The starting design is a 69-residue minibinder against Cas6/Cse3/CasE, a type I-E CRISPR-associated protein from Acidithiobacillus caldus.

Target: MKILDGEALHRKAWDIWSGKDSVDDRDFLFAPYGESIVFRSRSEPLPDTHEVWRMRSLLAPVMRREHRERVVKPREFRGWLASLLERHGWVLRSIEQVEPMEMTIRHGRRLTVVDTVFTAQVVDRENADRSYRSGIGRYKAFGCGMLIPQG

Starting binder: LPPNFMIPLNFDKGAPLTYYKKDGKLYIEYAGYNIVLPEKRGEKVLKEIKKELKKAKKREDSDEDEDEN

This is the structural model for those sequences.
């Protein structure tokens, strides 16, 4: 079982991209990717070369229930991801890989995260582009939610 | 590939670093990674790479010399 140090990842990513400059508006996405960190500027648009995309994303599968955050159960994951993508202008076609991990963040708090490879189709270009630039879901500050095309 | 660039999680003092400027962009090659960024952004990223390499080299030298330097 892989355990990610979300605090260290956050700190390294911001140091590399922004240096010591503290800015309120994050202008980049990042994610752990194998033994690397991948970066993308929010100014990079979703390419218009494909309507169906194979994507990888580290996701925090959480939902709100009665003022609390709850971890999505494994049997709920496909429906949760499909719903998240639809709100962002994508239709989920298939899921190829789901690799659960843990990530520690501030104060030793632990998150369940899932390294997911899936195929999705663009159905609302503007929303899909916005989600590509800004990320999907929660915990983007710790490397979650970046949509990474996979050939 | 779609991402702007990738960089290793752990920096290795032995990995070569080269860079040059061309047409307002900074081209950086480190540990097999190719990074192309607007010059100003690239210079910030390059500075951090150099900083991380200095930290990695210091640790490696200490391990090899057992605190000789």
């Amino acid at each position: 079982m892989k355990i990610l140090d979300g605090e260290a990842l956050h700190r390294k990513a911001w140091d590399i991209w922004s240096g010591k400059d503290s800015v309120d508006d994050r202008d980049f996405l990042f994610a752990p990717y194998g033994e690397s960190i991948v970066f993308r500027s929010r100014s990079e648009p979703l390419p218009d070369t494909h309507e169906v995309w194979r994507m990888r994303s580290l996701l925090a599968p959480v939902m709100r229930r009665e003022h609390r955050e709850r971890v999505v159960k494994p049997r709920e994951f496909r429906g949760w991801l499909a719903s998240l993508l639809e709100r962002h202008g994508w239709v989920l076609r298939s899921i190829e890989q789901v690799e659960p991990m843990e990530m520690t963040i501030r104060h030793g708090r632990r998150l369940t995260v899932v390294d997911t490879v899936f195929t999705a189709q663009v159905v609302d270009r503007e929303n899909a582009d916005r989600s590509y630039r800004s990320g999907i879901g929660r915990y983007k500050a710790f490397g979650c939610g970046m949509l990474i095309p996979q050939g | 590939l779609p991402p702007n660039f990738m960089i290793p999680l752990n920096f290795d003092k032995g990995a070569p670093l080269t860079y040059y400027k061309k047409d307002g962009k900074l081209y950086i090659e480190y540990a097999g990674y190719n990074i192309v960024l607007p010059e100003k952004r690239g210079e910030k990223v390059l500075k951090e790479i150099k900083k991380e390499l200095k930290k990695a080299k210091k640790r490696e030298d200490s391990d090899e010399d057992e605190d000789e330097n």

The binder's first strand pairs with a target strand, F5 and I7 making backbone hydrogen bonds to target F39 and I37. Their side chains meet a hydrophobic patch of target I16, W17 and F39. From the binder's first helix, R41 reaches target W17 and D27, while E48 rests against target D15 and I16.

All structures and binding changes here are computed predictions, unconfirmed by measurement. Each trial makes swaps in the best binder so far, called the baseline.

Q: Is predicted binding gained or reduced with F to Y at position 5 and M to I at position 6?

A: Reduced, so the baseline stays. F5 lies against target W17 and F39, and M6 against target Y33, S36 and V38. An added hydroxyl or a branched side chain may fit poorly there, but the variant cannot be placed reliably enough to tell.

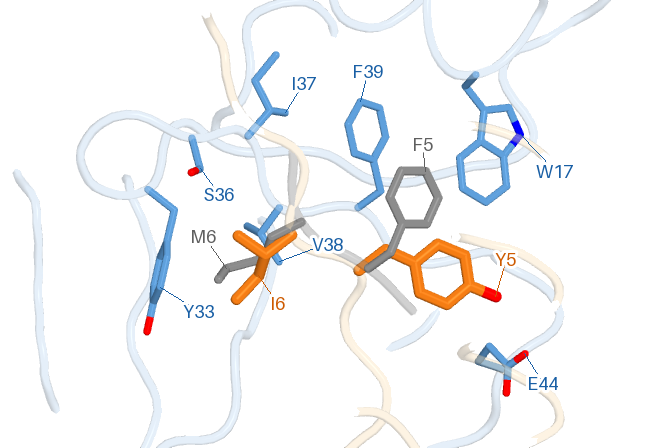
F to Y at position 5 and M to I at position 6, old side chains gray and new ones orange, with target W17, Y33, V38 and F39 in blue. The close-ups each come from a single predicted structure, whose polar contacts are dashed; the text follows the consensus of the predictions, so the two can differ.

Q: How would F to W at position 5 and P to S at position 8 change the interaction?

A: They would weaken it, by prediction, and are dropped. Tryptophan may crowd the site F5 occupies. P8 only grazes target E35 and S36, but may stiffen the first strand. Without a dependable model of this complex, both explanations are guesses.

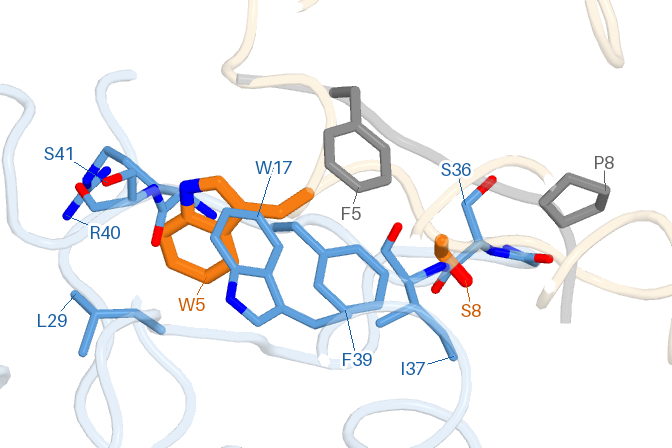
F to W at position 5 and P to S at position 8, overlaid on the baseline's pose, with target W17, E35, S36 and F39.

Q: Do I to F at position 7 and L to D at position 9 make a better or a worse binder?

A: A worse one is predicted, and the baseline stands. I7 contacts target I16 and F39, while L9, in the following loop, lies along target E35, S36 and I37. Aspartate might be repelled by target E35, but the variant's placement is uncertain and neither swap is isolated.

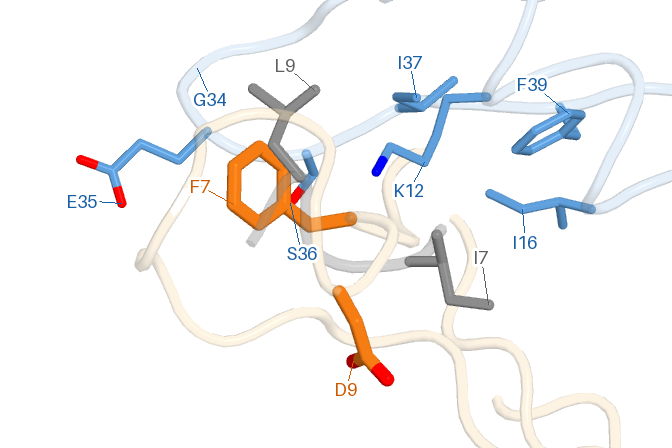
I to F at position 7 and L to D at position 9, with target I16, E35, I37 and F39.

Q: Could E to S at position 48 and K to R at position 51 cost the binder some grip?

A: No, the predicted grip tightens greatly, and this becomes the baseline. Where E48 merely rests on the target, S48 hydrogen-bonds to the backbone of target D15 and I16. One helical turn along, K51 has no lasting contact, whereas R51 bonds to the backbone of target D15 and leans on target K20 despite their like charges. Removing an acid beside target D15 and adding hydrogen bonds may both help.

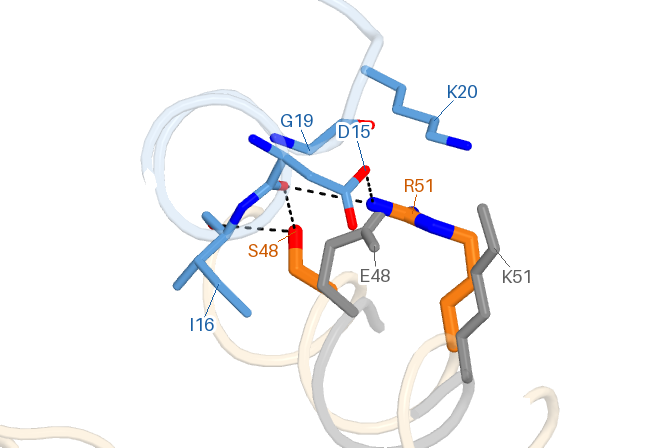
E to S at position 48 and K to R at position 51, with target D15, I16, G19 and K20.

Q: Claim: with F to Y at position 11, the variant and the baseline bind about equally. True or false?

A: False; the variant is predicted to bind far worse and is dropped. Loop residue F11 sits against target I16, which Y11 hardly reaches. Binder N4 also loses target R40, and the L9 backbone loses its bond to target K12. The hydroxyl may suit this greasy contact poorly and shift the loop.

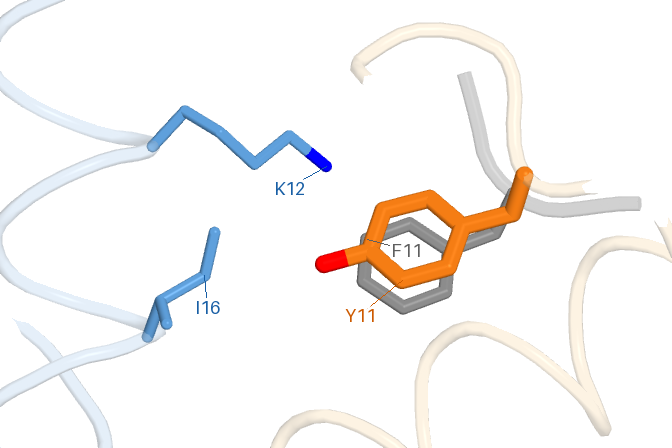
F to Y at position 11, with target K12 and I16.

Q: Is binding gained or reduced with M to V at position 6 and E to D at position 52?

A: Reduced, in the prediction, so neither is kept. M6 spans target Y33, S36 and V38, but the shorter valine reaches only V38. On the helix, E52 just brushes the target, while D52 forms a salt bridge with target K12 but sits near the like charge of target D15. Lost packing or repulsion could outweigh the bridge.

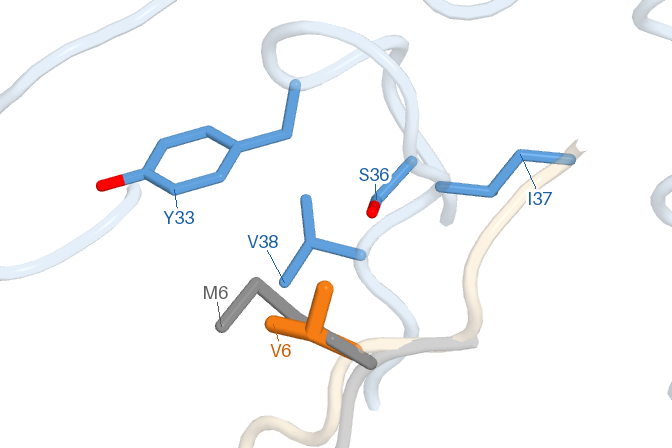
M to V at position 6, with target Y33, S36 and V38.

Q: How would R to E at position 41 and R to D at position 51 change the interaction?

A: They are predicted to weaken it greatly, so both arginines stay. R41 lies against target W17, bonds to its backbone and pairs with target D27; R51 engages target D15 and K20. Neither replacement holds a lasting contact, plausibly because each brings negative charge toward a target aspartate.

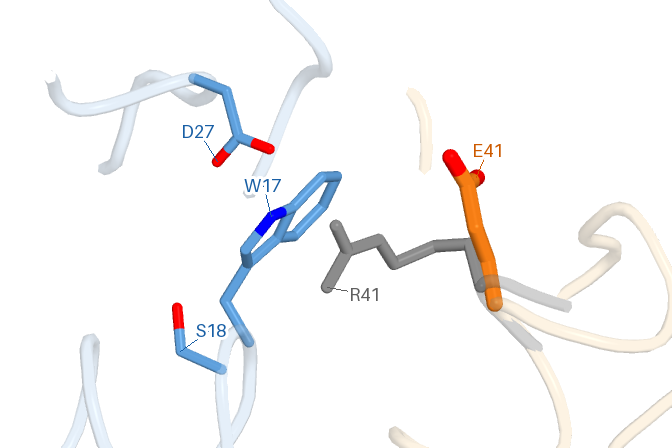
R to E at position 41, with target W17, S18 and D27.

Q: Do F to R at position 5 and V to R at position 45 give a better or a worse binder?

A: A far worse one by prediction, leaving the baseline unchanged. F5 covers target W17 and F39, and helix residue V45 lightly touches target I16 and W17. Two long, charged side chains probably suit this hydrophobic patch badly, though no trustworthy pose emerges to show it.

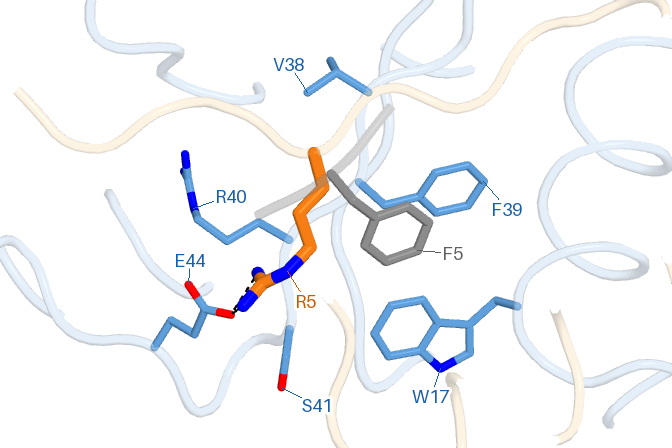
F to R at position 5, with target W17, F39 and E44.

Q: Could E to Y at position 52 loosen the binder's grip?

A: No, the predicted grip stays about as before, and E52 is retained. Glutamate scarcely meets target K12 and I16, whereas tyrosine lies against target K12 and D15 and hydrogen-bonds to the latter. These added contacts do not explain the lack of gain.

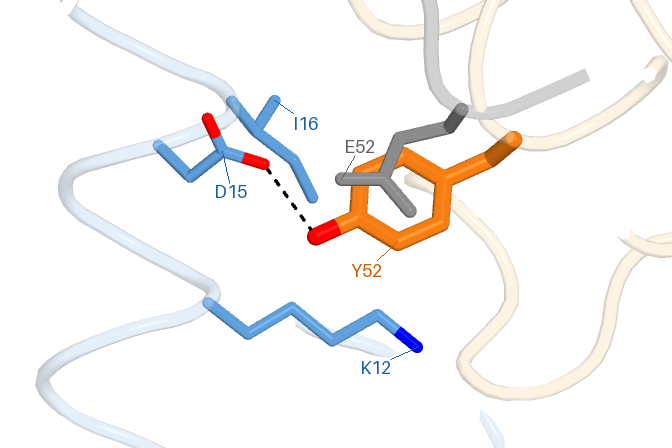
E to Y at position 52, with target K12, D15 and I16.

Q: Claim: P to N at position 3 leaves binding about equal to the baseline's. True or false?

A: False; the variant is predicted to bind better and becomes the baseline. In the binder's opening loop, P3 contacts target V38 and I148. N3 instead meets target E44 and hydrogen-bonds to it. A more flexible backbone and an amide side chain may let the loop reach this polar partner.

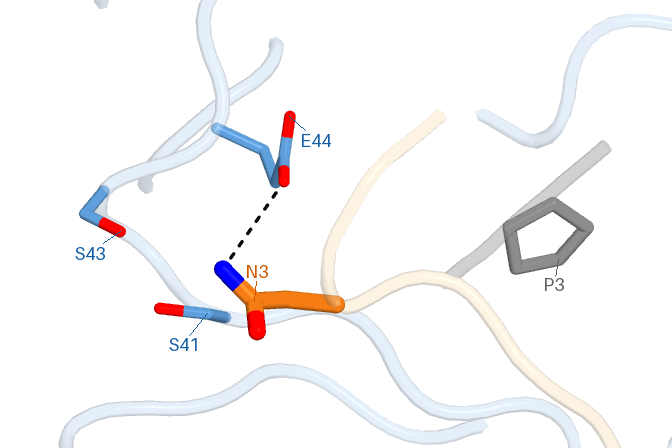
P to N at position 3, the old binder overlaid on the new pose, with target S41, S43 and E44.

Q: Is binding gained or reduced with F to Y at position 11 and R to E at position 41?

A: Sharply reduced, as computed, and both are dropped. In this baseline F11 only skims target K12, while R41 still holds target W17 and D27. The variant has no reliable pose, but the result fits the earlier losses with Y11 alone and with E41 in a pair.

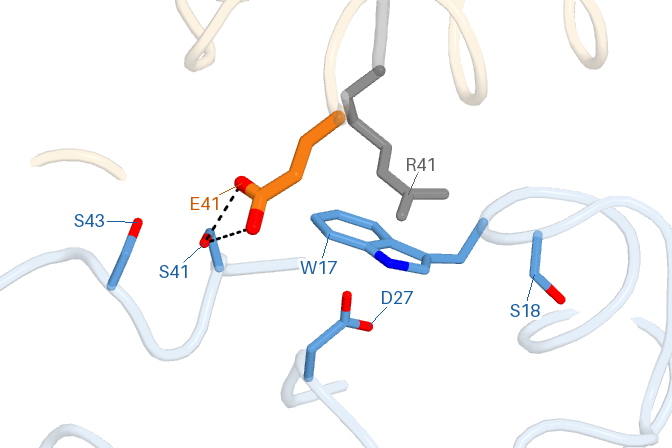
R to E at position 41, with target W17, S18, D27 and S41.

Q: How would L to T at position 9 and R to D at position 51 change the interaction?

A: They likely wouldn't change it, by prediction, and the baseline stays. T9 keeps leucine's packing along target E35, S36 and I37 and adds a hydrogen bond to the E35 backbone, though the bond to target K12 goes. D51 gives up arginine's contacts with target D15 and K20. Either the swaps offset each other, or R51 matters less than its contacts suggest.

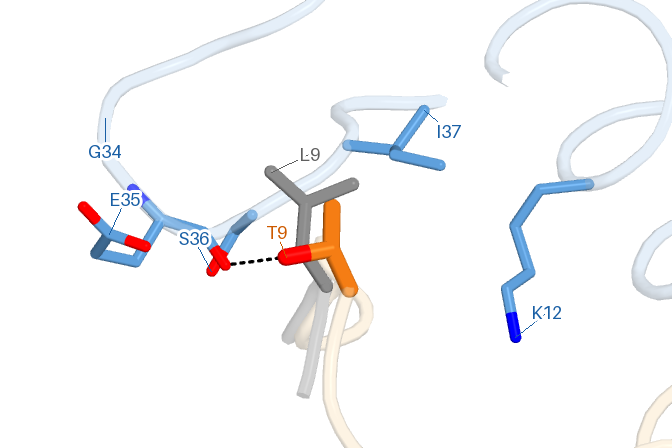
L to T at position 9, with target K12, E35, S36 and I37.

Q: Would F to L at position 5 and R to H at position 51 make this a better or a worse binder?

A: A far worse one is predicted, so neither is kept. The new contacts cannot be modelled with confidence. Since the previous trial loses R51 without net harm, suspicion falls on leucine, which lacks a flat ring to set against target W17 and F39, but histidine may also contribute.

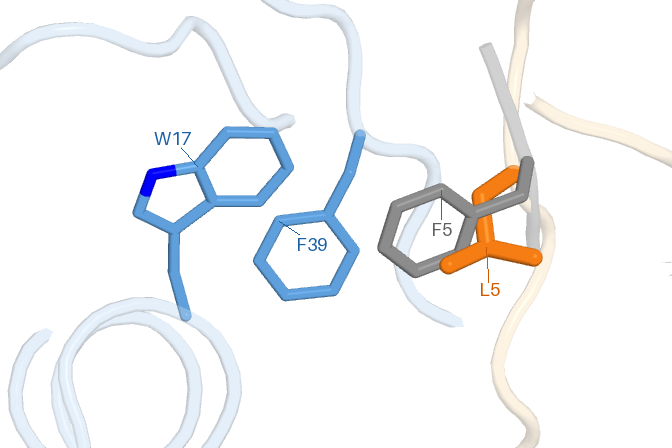
F to L at position 5, with target W17 and F39.

Q: Could N to S at position 4 and I to F at position 7 cost the binder some grip?

A: No, the computed grip tightens greatly, and both enter the baseline. N4 rests on target R40, which S4 only brushes. F7 keeps isoleucine's partners, target I16 and F39, and the backbone bond to target I37. Nearby, binder P2 gains target P47, Y132 and P149, although hydrogen bonds to target E44 and K12 are lost elsewhere. The ring may fill the patch better, and serine may let the loop resettle; the credit cannot be divided. The earlier loss with F7 and D9 now points toward the aspartate.

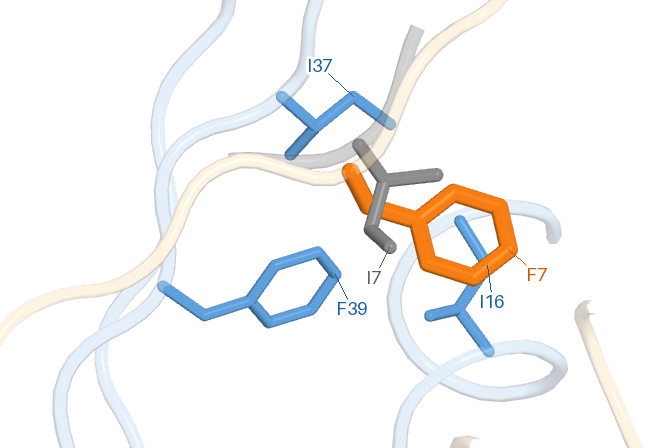
I to F at position 7, with target I16, I37 and F39.

Q: Claim: with N to I at position 3 and F to R at position 5, binding stays about equal. True or false?

A: False; predicted binding is far worse, and the baseline holds. N3 hydrogen-bonds to target Y132 and the backbone of target P45, which isoleucine's side chain cannot do, and binder P2 loses its contacts too. R5 keeps the strand pairing, still meets target W17 and F39, and adds a salt bridge to target E44. That apparently cannot make up for the released loop, the missing ring, or both.

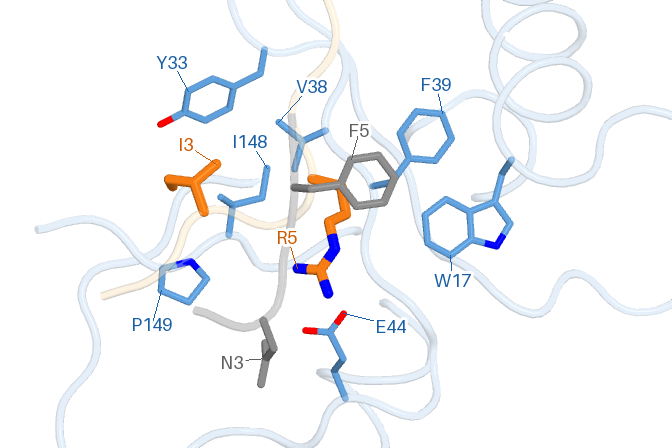
F to R at position 5 and N to I at position 3, with target W17, V38, F39 and E44.

Q: How would S to D at position 48 change the interaction?

A: It is predicted to weaken it greatly, so S48 stays. Serine bonds to the backbone of target D15 and I16, whereas aspartate hardly touches either. Backbone carbonyls need a hydrogen-bond donor, so an acid is probably unwelcome, as the gain on replacing E48 also hints. A new salt bridge from binder R51 to target D15 does not compensate.

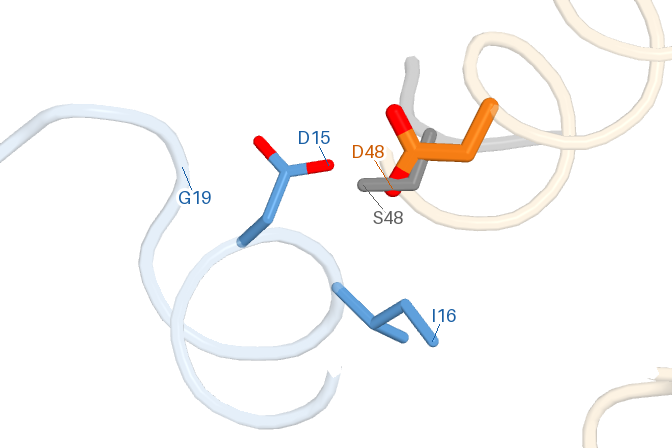
S to D at position 48, with target D15, I16 and G19.

Q: Does R to Q at position 41 make a better or a worse binder?

A: Neither; predicted binding stays comparable, and R41 is retained. Glutamine keeps the packing and backbone bond with target W17 and adds a bond to its side chain. Salt bridges from R41 to target D24 and D27 disappear, as do those from binder K44 to target D21 and D24. Holding target W17 may therefore matter more than positive charge.

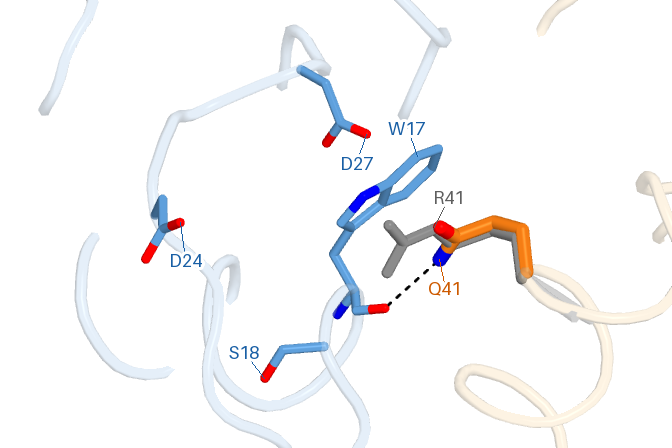
R to Q at position 41, with target W17, D24 and D27.

The best design overall carries N3, S4, F7, S48 and R51. It is predicted to bind far better than the start, with a confidently modelled interface.

Final binder: LPNSFMFPLNFDKGAPLTYYKKDGKLYIEYAGYNIVLPEKRGEKVLKSIKRELKKAKKREDSDEDEDEN

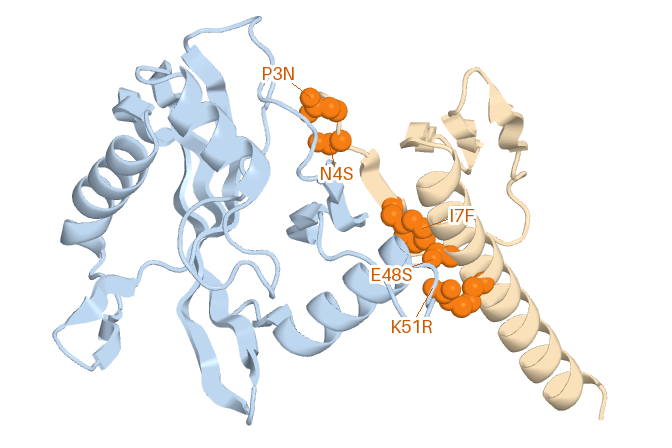
The whole final complex, target pale blue and binder pale orange, with side chains that differ from the start as orange spheres.

The predictions favor a binder strand paired with target I37 and F39, with phenylalanines at positions 5 and 7 covering target I16, W17 and F39. Every variant replacing F5 fares worse, though always alongside another swap. Methionine's reach appears useful at position 6, and leucine or threonine seems acceptable at 9. In the opening loop, they favor a hydrogen-bonding asparagine at 3, with serine at 4 supported only together with F7.

On the helix, they favor a small hydrogen-bond donor at 48 for the backbone of target D15 and I16, and arginine or glutamine at 41 to hold target W17. Arginine fits at 51 but may be dispensable. They argue most directly against aspartate at 48 and tyrosine at 11 and, from paired swaps only, against acids at 9 and 41.